This site on a GRAM domain-containing protein from an Acidobacteriota bacterium asks a binder to handle grease and charge at close quarters. Exposed methionine, valine, phenylalanine and proline side chains lie among acidic residues, with an arginine toward one edge. A binder has to cover the nonpolar surface without leaving the neighboring charges buried and unpaired. Every structure and every effect on binding described here is computed, and nothing has been tested at the bench.

Target sequence: MLFLILKTVMQAVGDSMGSMIAVEFPEGEVLMQEPKTTFMGQKSNELAQASEDGGLVLTRDGLHFVPSSSGMSLTIPVDRISNLSTPRRFLGKSKTFELLQVDFKSEDGIDDSAAFTVSNPKSWLQAIQSVMG

Starting binder, a 65-residue helical minibinder: MSLEERLASMSEAEFAEYMAKNREEVMALLASSDKAEVKRLIKENSEERRSIRIEYYSLKAAQAA

A model of the two together, with the target as the first chain:
Amino acid sequence: MLFLILKTVMQAVGDSMGSMIAVEFPEGEVLMQEPKTTFMGQKSNELAQASEDGGLVLTRDGLHFVPSSSGMSLTIPVDRISNLSTPRRFLGKSKTFELLQVDFKSEDGIDDSAAFTVSNPKSWLQAIQSVMG
Amino acid sequence: MSLEERLASMSEAEFAEYMAKNREEVMALLASSDKAEVKRLIKENSEERRSIRIEYYSLKAAQAA
């Protein structure tokens, strides 16, 4: 069911990302989700620097970033993840809280990294490790 | 050209763009649909999009082997 008429605009952002995730991933596929995440960038990104808002979703096949606007999505297949960490810095950007950092191999076999804000970085790290085997 | 042939020729960036364009179209359709149609569109599209994603990465893994 869509929301009550009077609250539609105030909840559009959260519902919009929730709807994007629901369209992208069948309900039973989503192992963990963070509807309000900030993508801190990607080490190999030629246009790096700008942070981007979106959602983060874990499925059995990988970790997925879904941008809330016209940005690019990122999918990191589980078999390409090489390391997980929870630093406070990524690509020269510092936070007062820990981030989730994922180190992985690109499709070309080159080392790459991405980082995300999540509500509980340790829980995310453990969830991703459980899918890695 | 078949969907399989198109997917096999895409880089990850091209695949992401392909999937994003389709998602934008579906989201626009949801915004103008009634409750029953929204449920149907979500179910049908999420299942199809998962199938396409699994096929894409399977094709890429086969190419890397």

The binder meets the target with its second and third helices. Helix 2 lies against target S19, M20, V23 and E24 and reaches R80 with its near end. Helix 3 runs from target A22 across F25, P26, E29 and D61 to T75 and P77. Each trial edits the running best, which at first is the starting binder.

## Trial 1: E12Q and R53N

According to the structural model, E12Q with R53N greatly decreases binding to the target. Binder E12, in helix 2, forms a salt bridge with target R80. Binder R53, in helix 3, pairs with target E29 and D61 while resting against F25 and H64. The variant has no reliable placement on the target. Both replacements are neutral and asparagine is also much shorter, so lost charge pairing is a likely cause, though the edits cannot be judged separately.

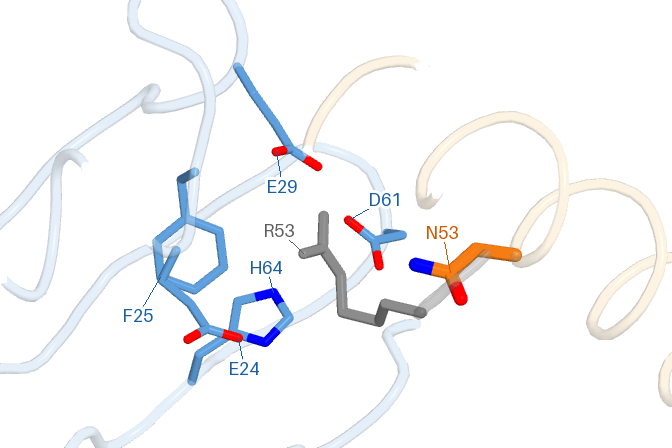
R53N overlaid on the earlier pose near target F25, E29, D61 and H64, with the old side chain gray, the new one orange and target residues blue. In every panel, a dashed line is a polar contact in that particular model; the text goes by what most predictions agree on, which may be fewer bonds.

## Trial 2: R49G

R49G is predicted to be strongly unfavorable. Binder R49, in helix 3, lies against target V23 and E24 and forms a salt bridge with the latter. With glycine, the model cannot settle on a bound arrangement. Removing the side chain probably uncovers this surface, and glycine's flexibility may also weaken the helix.

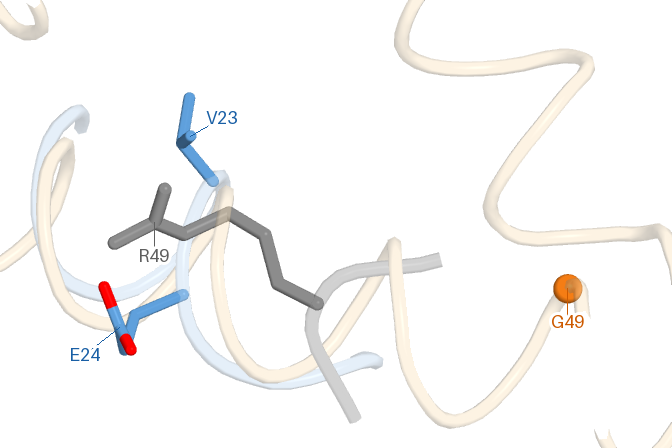
R49G overlaid on the earlier pose, with target V23 and E24.

## Trial 3: R23Q

The R23Q variant is expected to bind the target much worse. From helix 2, binder R23 lays its chain against target M20 and its positive tip against E24. Glutamine is shorter and uncharged, and the variant finds no dependable pose, suggesting that arginine's reach, its charge or both matter here.

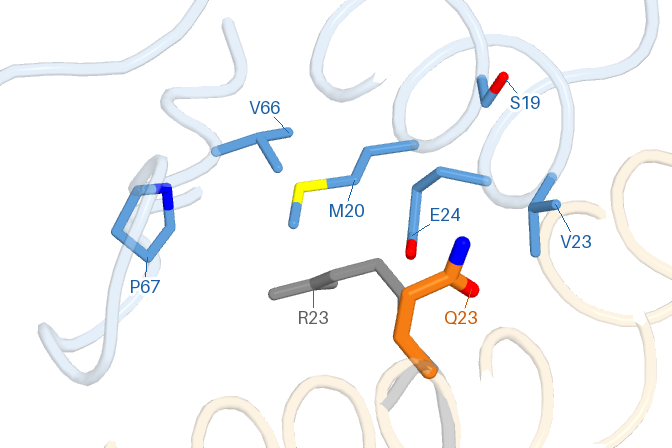
R23Q overlaid on the earlier pose, with target M20, V23, E24 and V66.

## Trial 4: K39R and S46N

Next to the running best, the variant with K39R and S46N is predicted to bind far worse. Both positions are in helix 3. Binder K39 has no lasting target contact, whereas S46 nestles against target V23, F25 and P26, close enough for a backbone-to-backbone hydrogen bond with V23. The variant's placement is uncertain. Crowding by the larger asparagine is plausible, but K39R is not ruled out.

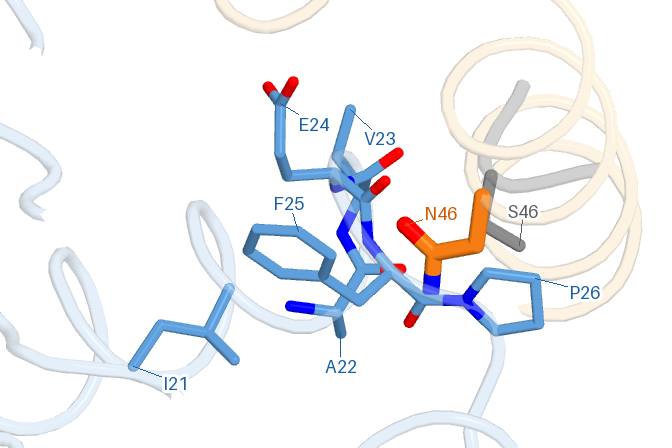
S46N overlaid on the earlier pose, with target V23, E24, F25 and P26.

## Trial 5: K35E

For the K35E variant, predicted affinity rises relative to the running best. Neither lysine nor glutamate at this helix 3 position touches the target steadily, so the contacts do not explain the gain. Negative charge near the start of a helix often stabilizes it, which may contribute. K35E is carried forward.

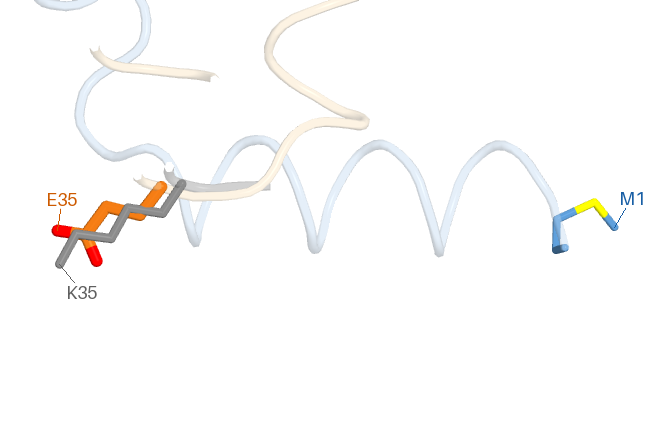
K35E, with target M1.

## Trial 6: A13K and R49N

In the model, A13K with R49N sharply decreases binding. Binder A13, in helix 2, only grazes target M72, and lysine adds length and charge there. Asparagine at binder position 49 probably falls short of the surface that arginine covers on target V23 and E24. No convincing complex emerges, and either edit could be responsible.

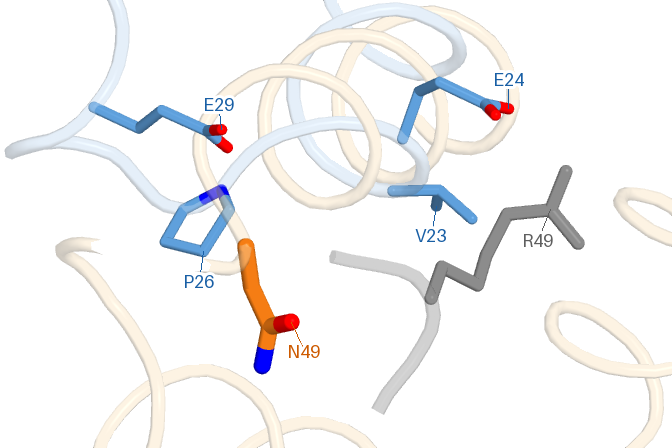
R49N overlaid on the earlier pose, with target V23, E24, P26 and E29.

## Trial 7: R49W

R49W is computed to be highly unfavorable. Tryptophan offers plenty of nonpolar surface in place of arginine's contacts with target V23 and E24, yet the variant has no well-defined pose. Its broad, rigid ring may fit poorly where a slender, flexible chain can lie along the target.

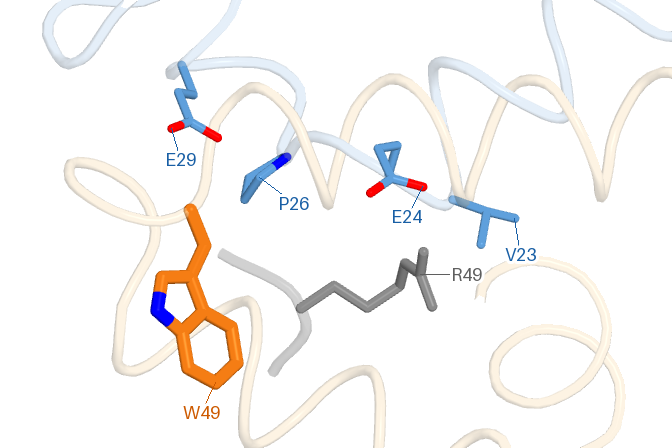
R49W overlaid on the earlier pose, with target V23, E24, P26 and E29.

## Trial 8: A36E, L41I and R49M

The variant with A36E, L41I and R49M is predicted to bind the target much better. Binder positions 36 and 41, in helix 3, make no steady target contact before or after. M49 gives up arginine's salt bridge and its contact with target V23 but still rests against E24. Elsewhere, binder R23 gains contact with target V66, and binder N45 hydrogen-bonds to the backbone of target V23.

The salt bridge at position 49 is therefore dispensable in this combination. Given the glycine, asparagine and tryptophan variants, a long, flexible chain may be what the position needs, although no variant isolates R49M. All three edits are carried forward.

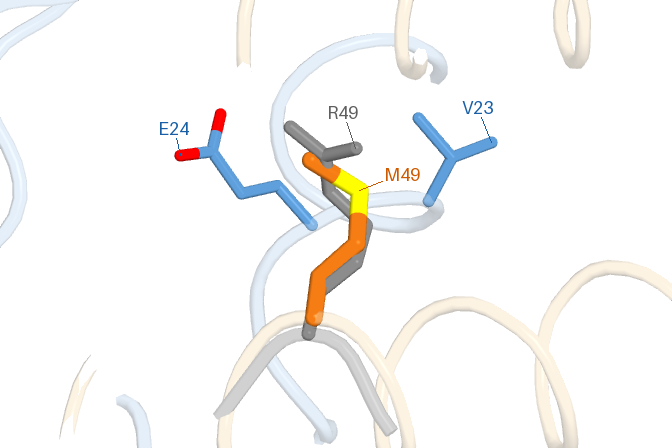
R49M, with target V23 and E24.

## Trial 9: A13K

Compared with the running best, the A13K variant is expected to bind far worse. Binder A13 now has no steady target contact, yet lysine leaves the complex without a reliable pose. Lost contacts cannot explain this, though the lysine might disturb its neighbor E12. The result also means that R49N cannot be assigned the loss in trial 6.

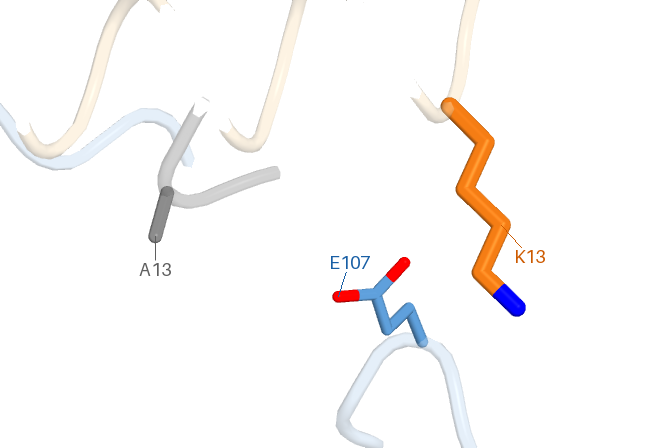
A13K overlaid on the earlier pose, with target E107.

## Trial 10: R23K

With R23K, predicted affinity falls steeply. Binder R23 at this stage touches target M20 and V66, pairs with E24 and hydrogen-bonds to S73. Lysine keeps the charge, but the model no longer places the binder with confidence. Since glutamine also fares badly, the position seems to need arginine's length and its broad tip, which can donate hydrogen bonds in several directions.

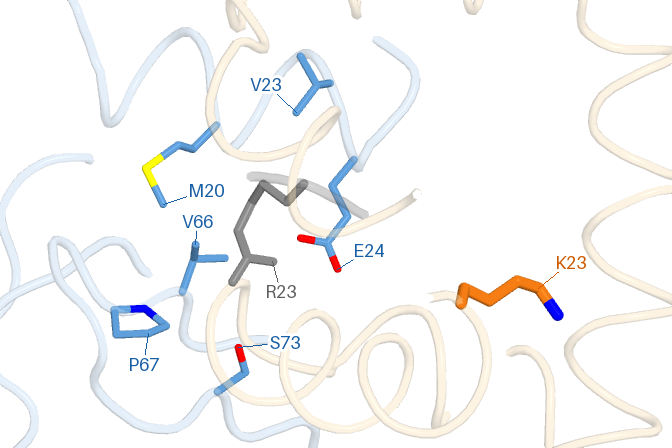
R23K overlaid on the earlier pose, with target M20, E24, V66 and S73.

## Trial 11: E24Q

According to the model, E24Q leaves binding essentially unaffected. This is the binder's own E24, in helix 2, and neither it nor the glutamine holds a target contact. New contacts appear between binder E35 and target L6 and between binder V38 and target V13, without a clear predicted benefit. The edit is not kept.

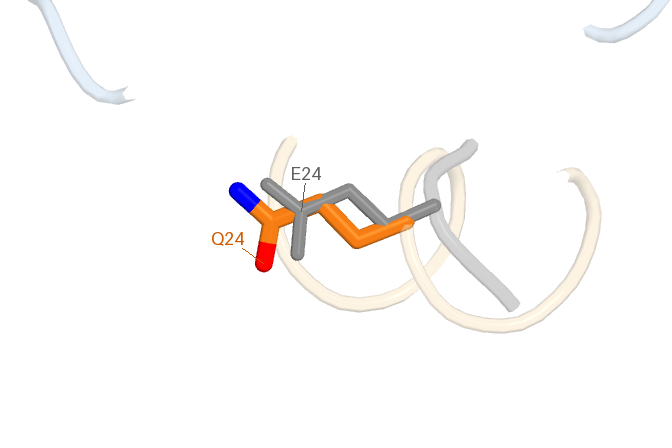
E24Q on the binder, with no target residue near enough to draw.

## Trial 12: S9A

S9A has no appreciable predicted effect. Binder position 9 lies in helix 1 and stays clear of the target as either serine or alanine, so the hydroxyl appears to have no role at the interface. The running best keeps serine.

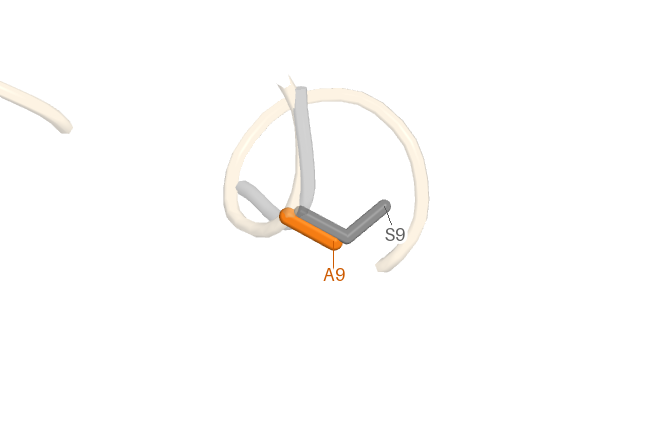
S9A, with no target residue near enough to draw.

## Trial 13: E12K

The E12K variant is predicted to bind the target far worse. Binder E12 pairs with target R80 and also touches E107, making a hydrogen bond that involves the backbone despite their like charges. Lysine might seem a good partner for E107, but no trustworthy pose results. It probably turns the attraction to R80 into repulsion, a reading consistent with the loss of this charge in trial 1.

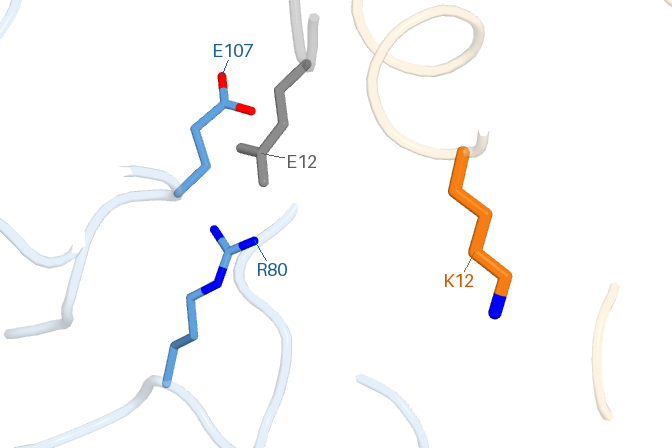
E12K overlaid on the earlier pose, with target R80 and E107.

## Trial 14: E4R

Beside the running best, the E4R variant is expected to bind about equally well. Neither side chain at this helix 1 position engages the target, which likely explains why a charge reversal is tolerated here. The edit is not carried forward.

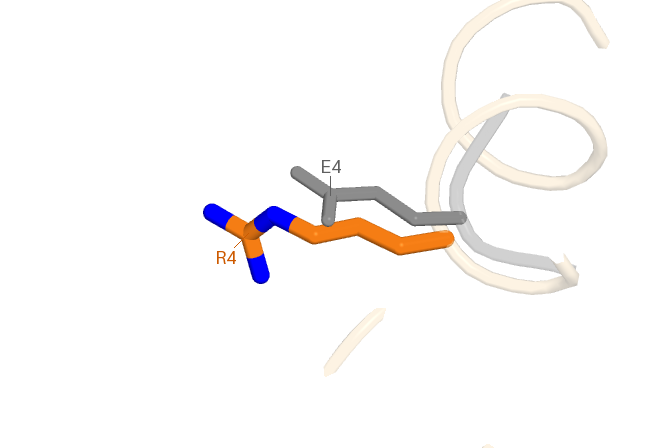
E4R, with no target residue near enough to draw.

## Trial 15: V26I and Y57W

For the variant with V26I and Y57W, computed affinity drops a long way. Binder V26, in helix 2, sits against target V23, and Y57, in helix 3, lies on target T75 and P77. Both edits enlarge a side chain already in contact, and the variant's pose is unresolved. The larger ring or the longer branched chain may fit poorly, but this trial cannot tell which.

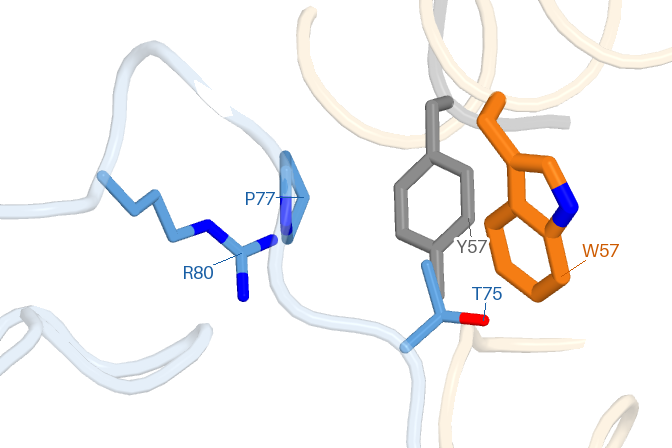
Y57W overlaid on the earlier pose, with target T75, P77 and R80.

## Trial 16: S2T, A13K and M19K

The model indicates that S2T, A13K and M19K together greatly decrease binding. Binder S2, in the opening loop, and A13 have no steady target contact, while M19, in helix 2, just brushes target E24. The variant has no credible placement. A13K alone produces a similar loss, so little can be concluded about the other two edits.

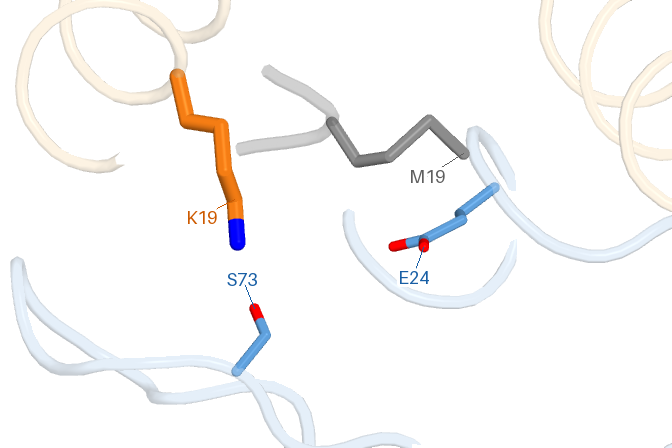
M19K overlaid on the earlier pose, with target E24 and S73.

## Trial 17: N45R, S46H and Y56T

The combination of N45R, S46H and Y56T is predicted to be very unfavorable. In helix 3, binder N45 and S46 both hydrogen-bond to the backbone of target V23, with S46 tucked against the stretch from V23 to P26. Binder Y56 only skims target E107. The model finds no firm pose for the variant. Added bulk at this close approach is a likely cause, as in trial 4, though no edit is isolated.

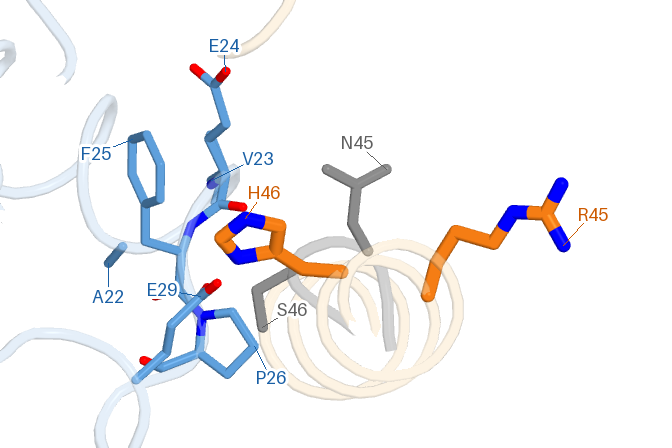
S46H and N45R overlaid on the earlier pose, with target A22, V23, F25 and P26.

## Trial 18: A16S and E47A

The variant with A16S and E47A is expected to bind about the same. In helix 2, serine turns a glancing contact with target S73 into a hydrogen bond to its backbone. Binder position 47, in helix 3, only brushes target P26 before and after. The new bond may merely replace one to water, or the edits may offset each other. Neither is kept.

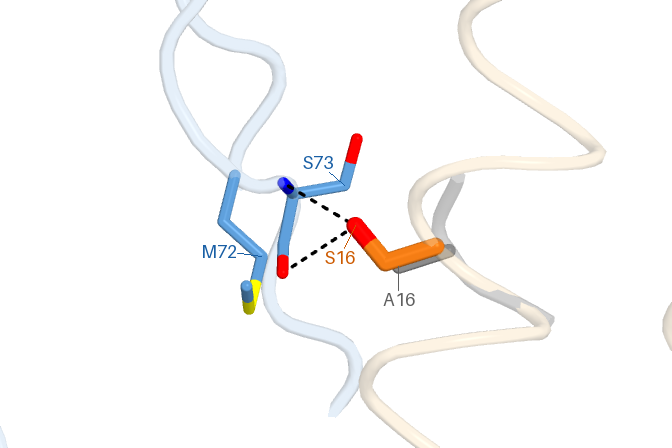
A16S, with target M72 and S73.

## Trial 19: M19K and V26M

Next to the running best, the variant with M19K and V26M is predicted to bind better. Where binder M19 grazes target E24, K19 hydrogen-bonds to target T75. Binder M26 maintains valine's contact with target V23, while binder M27 loses its own contact with that residue. Lysine's reach to a polar partner and methionine's adaptable chain could each help, and the credit cannot be divided. Both edits are carried forward.

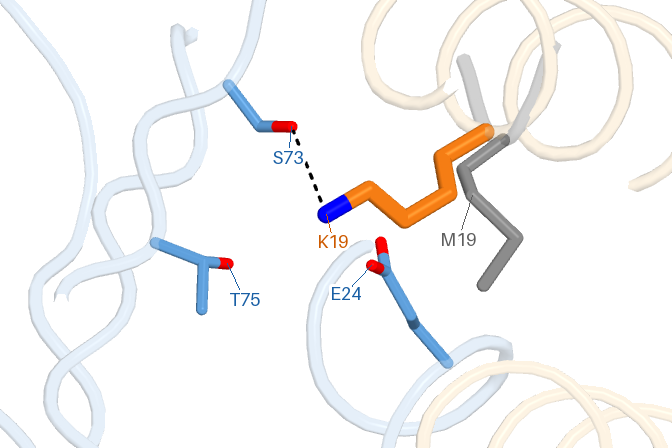
M19K, with target E24, S73 and T75.

## The resulting design

The overall best carries M19K, V26M, K35E, A36E, L41I and R49M. It is predicted to bind far better than the starting binder, and its interface is modelled with confidence.

Final sequence: MSLEERLASMSEAEFAEYKAKNREEMMALLASSDEEEVKRIIKENSEEMRSIRIEYYSLKAAQAA

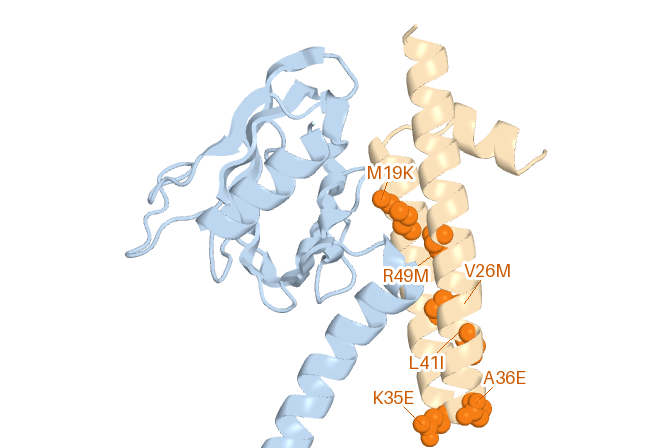
The whole final complex, with the target pale blue, the binder pale orange and side chains that differ from the start as orange spheres.

## What the target wants

The predictions favor an acidic side chain at binder position 12, facing target R80, and arginine specifically at 23, spanning target M20, V66 and E24. Binder R50 pairs with target E29, and R53 with E29 and D61. Both are sensible to retain, although R50 is never edited and R53 only alongside another edit.

Nonpolar binder residues M26, M27, L30 and I42 cover the target helix around M20, A22 and V23, while Y57 lies on T75 and P77. Beside them, the favored design has a small serine at 46 and asparagine at 45 against the backbone of target V23, a long, flexible methionine at 49, and lysine at 19 reaching target T75. These preferences come from combined edits and are less certain individually.

The predictions argue against lysine at binder positions 12, 13 and 23, glutamine at 23, and glycine or tryptophan at 49. More tentatively, they discourage extra bulk at 45, 46 and 57. Binder positions 4, 9 and 24 tolerate the changes tried, but a position without target contacts can still matter, as the predicted gain from glutamate at 35 and loss from lysine at 13 show.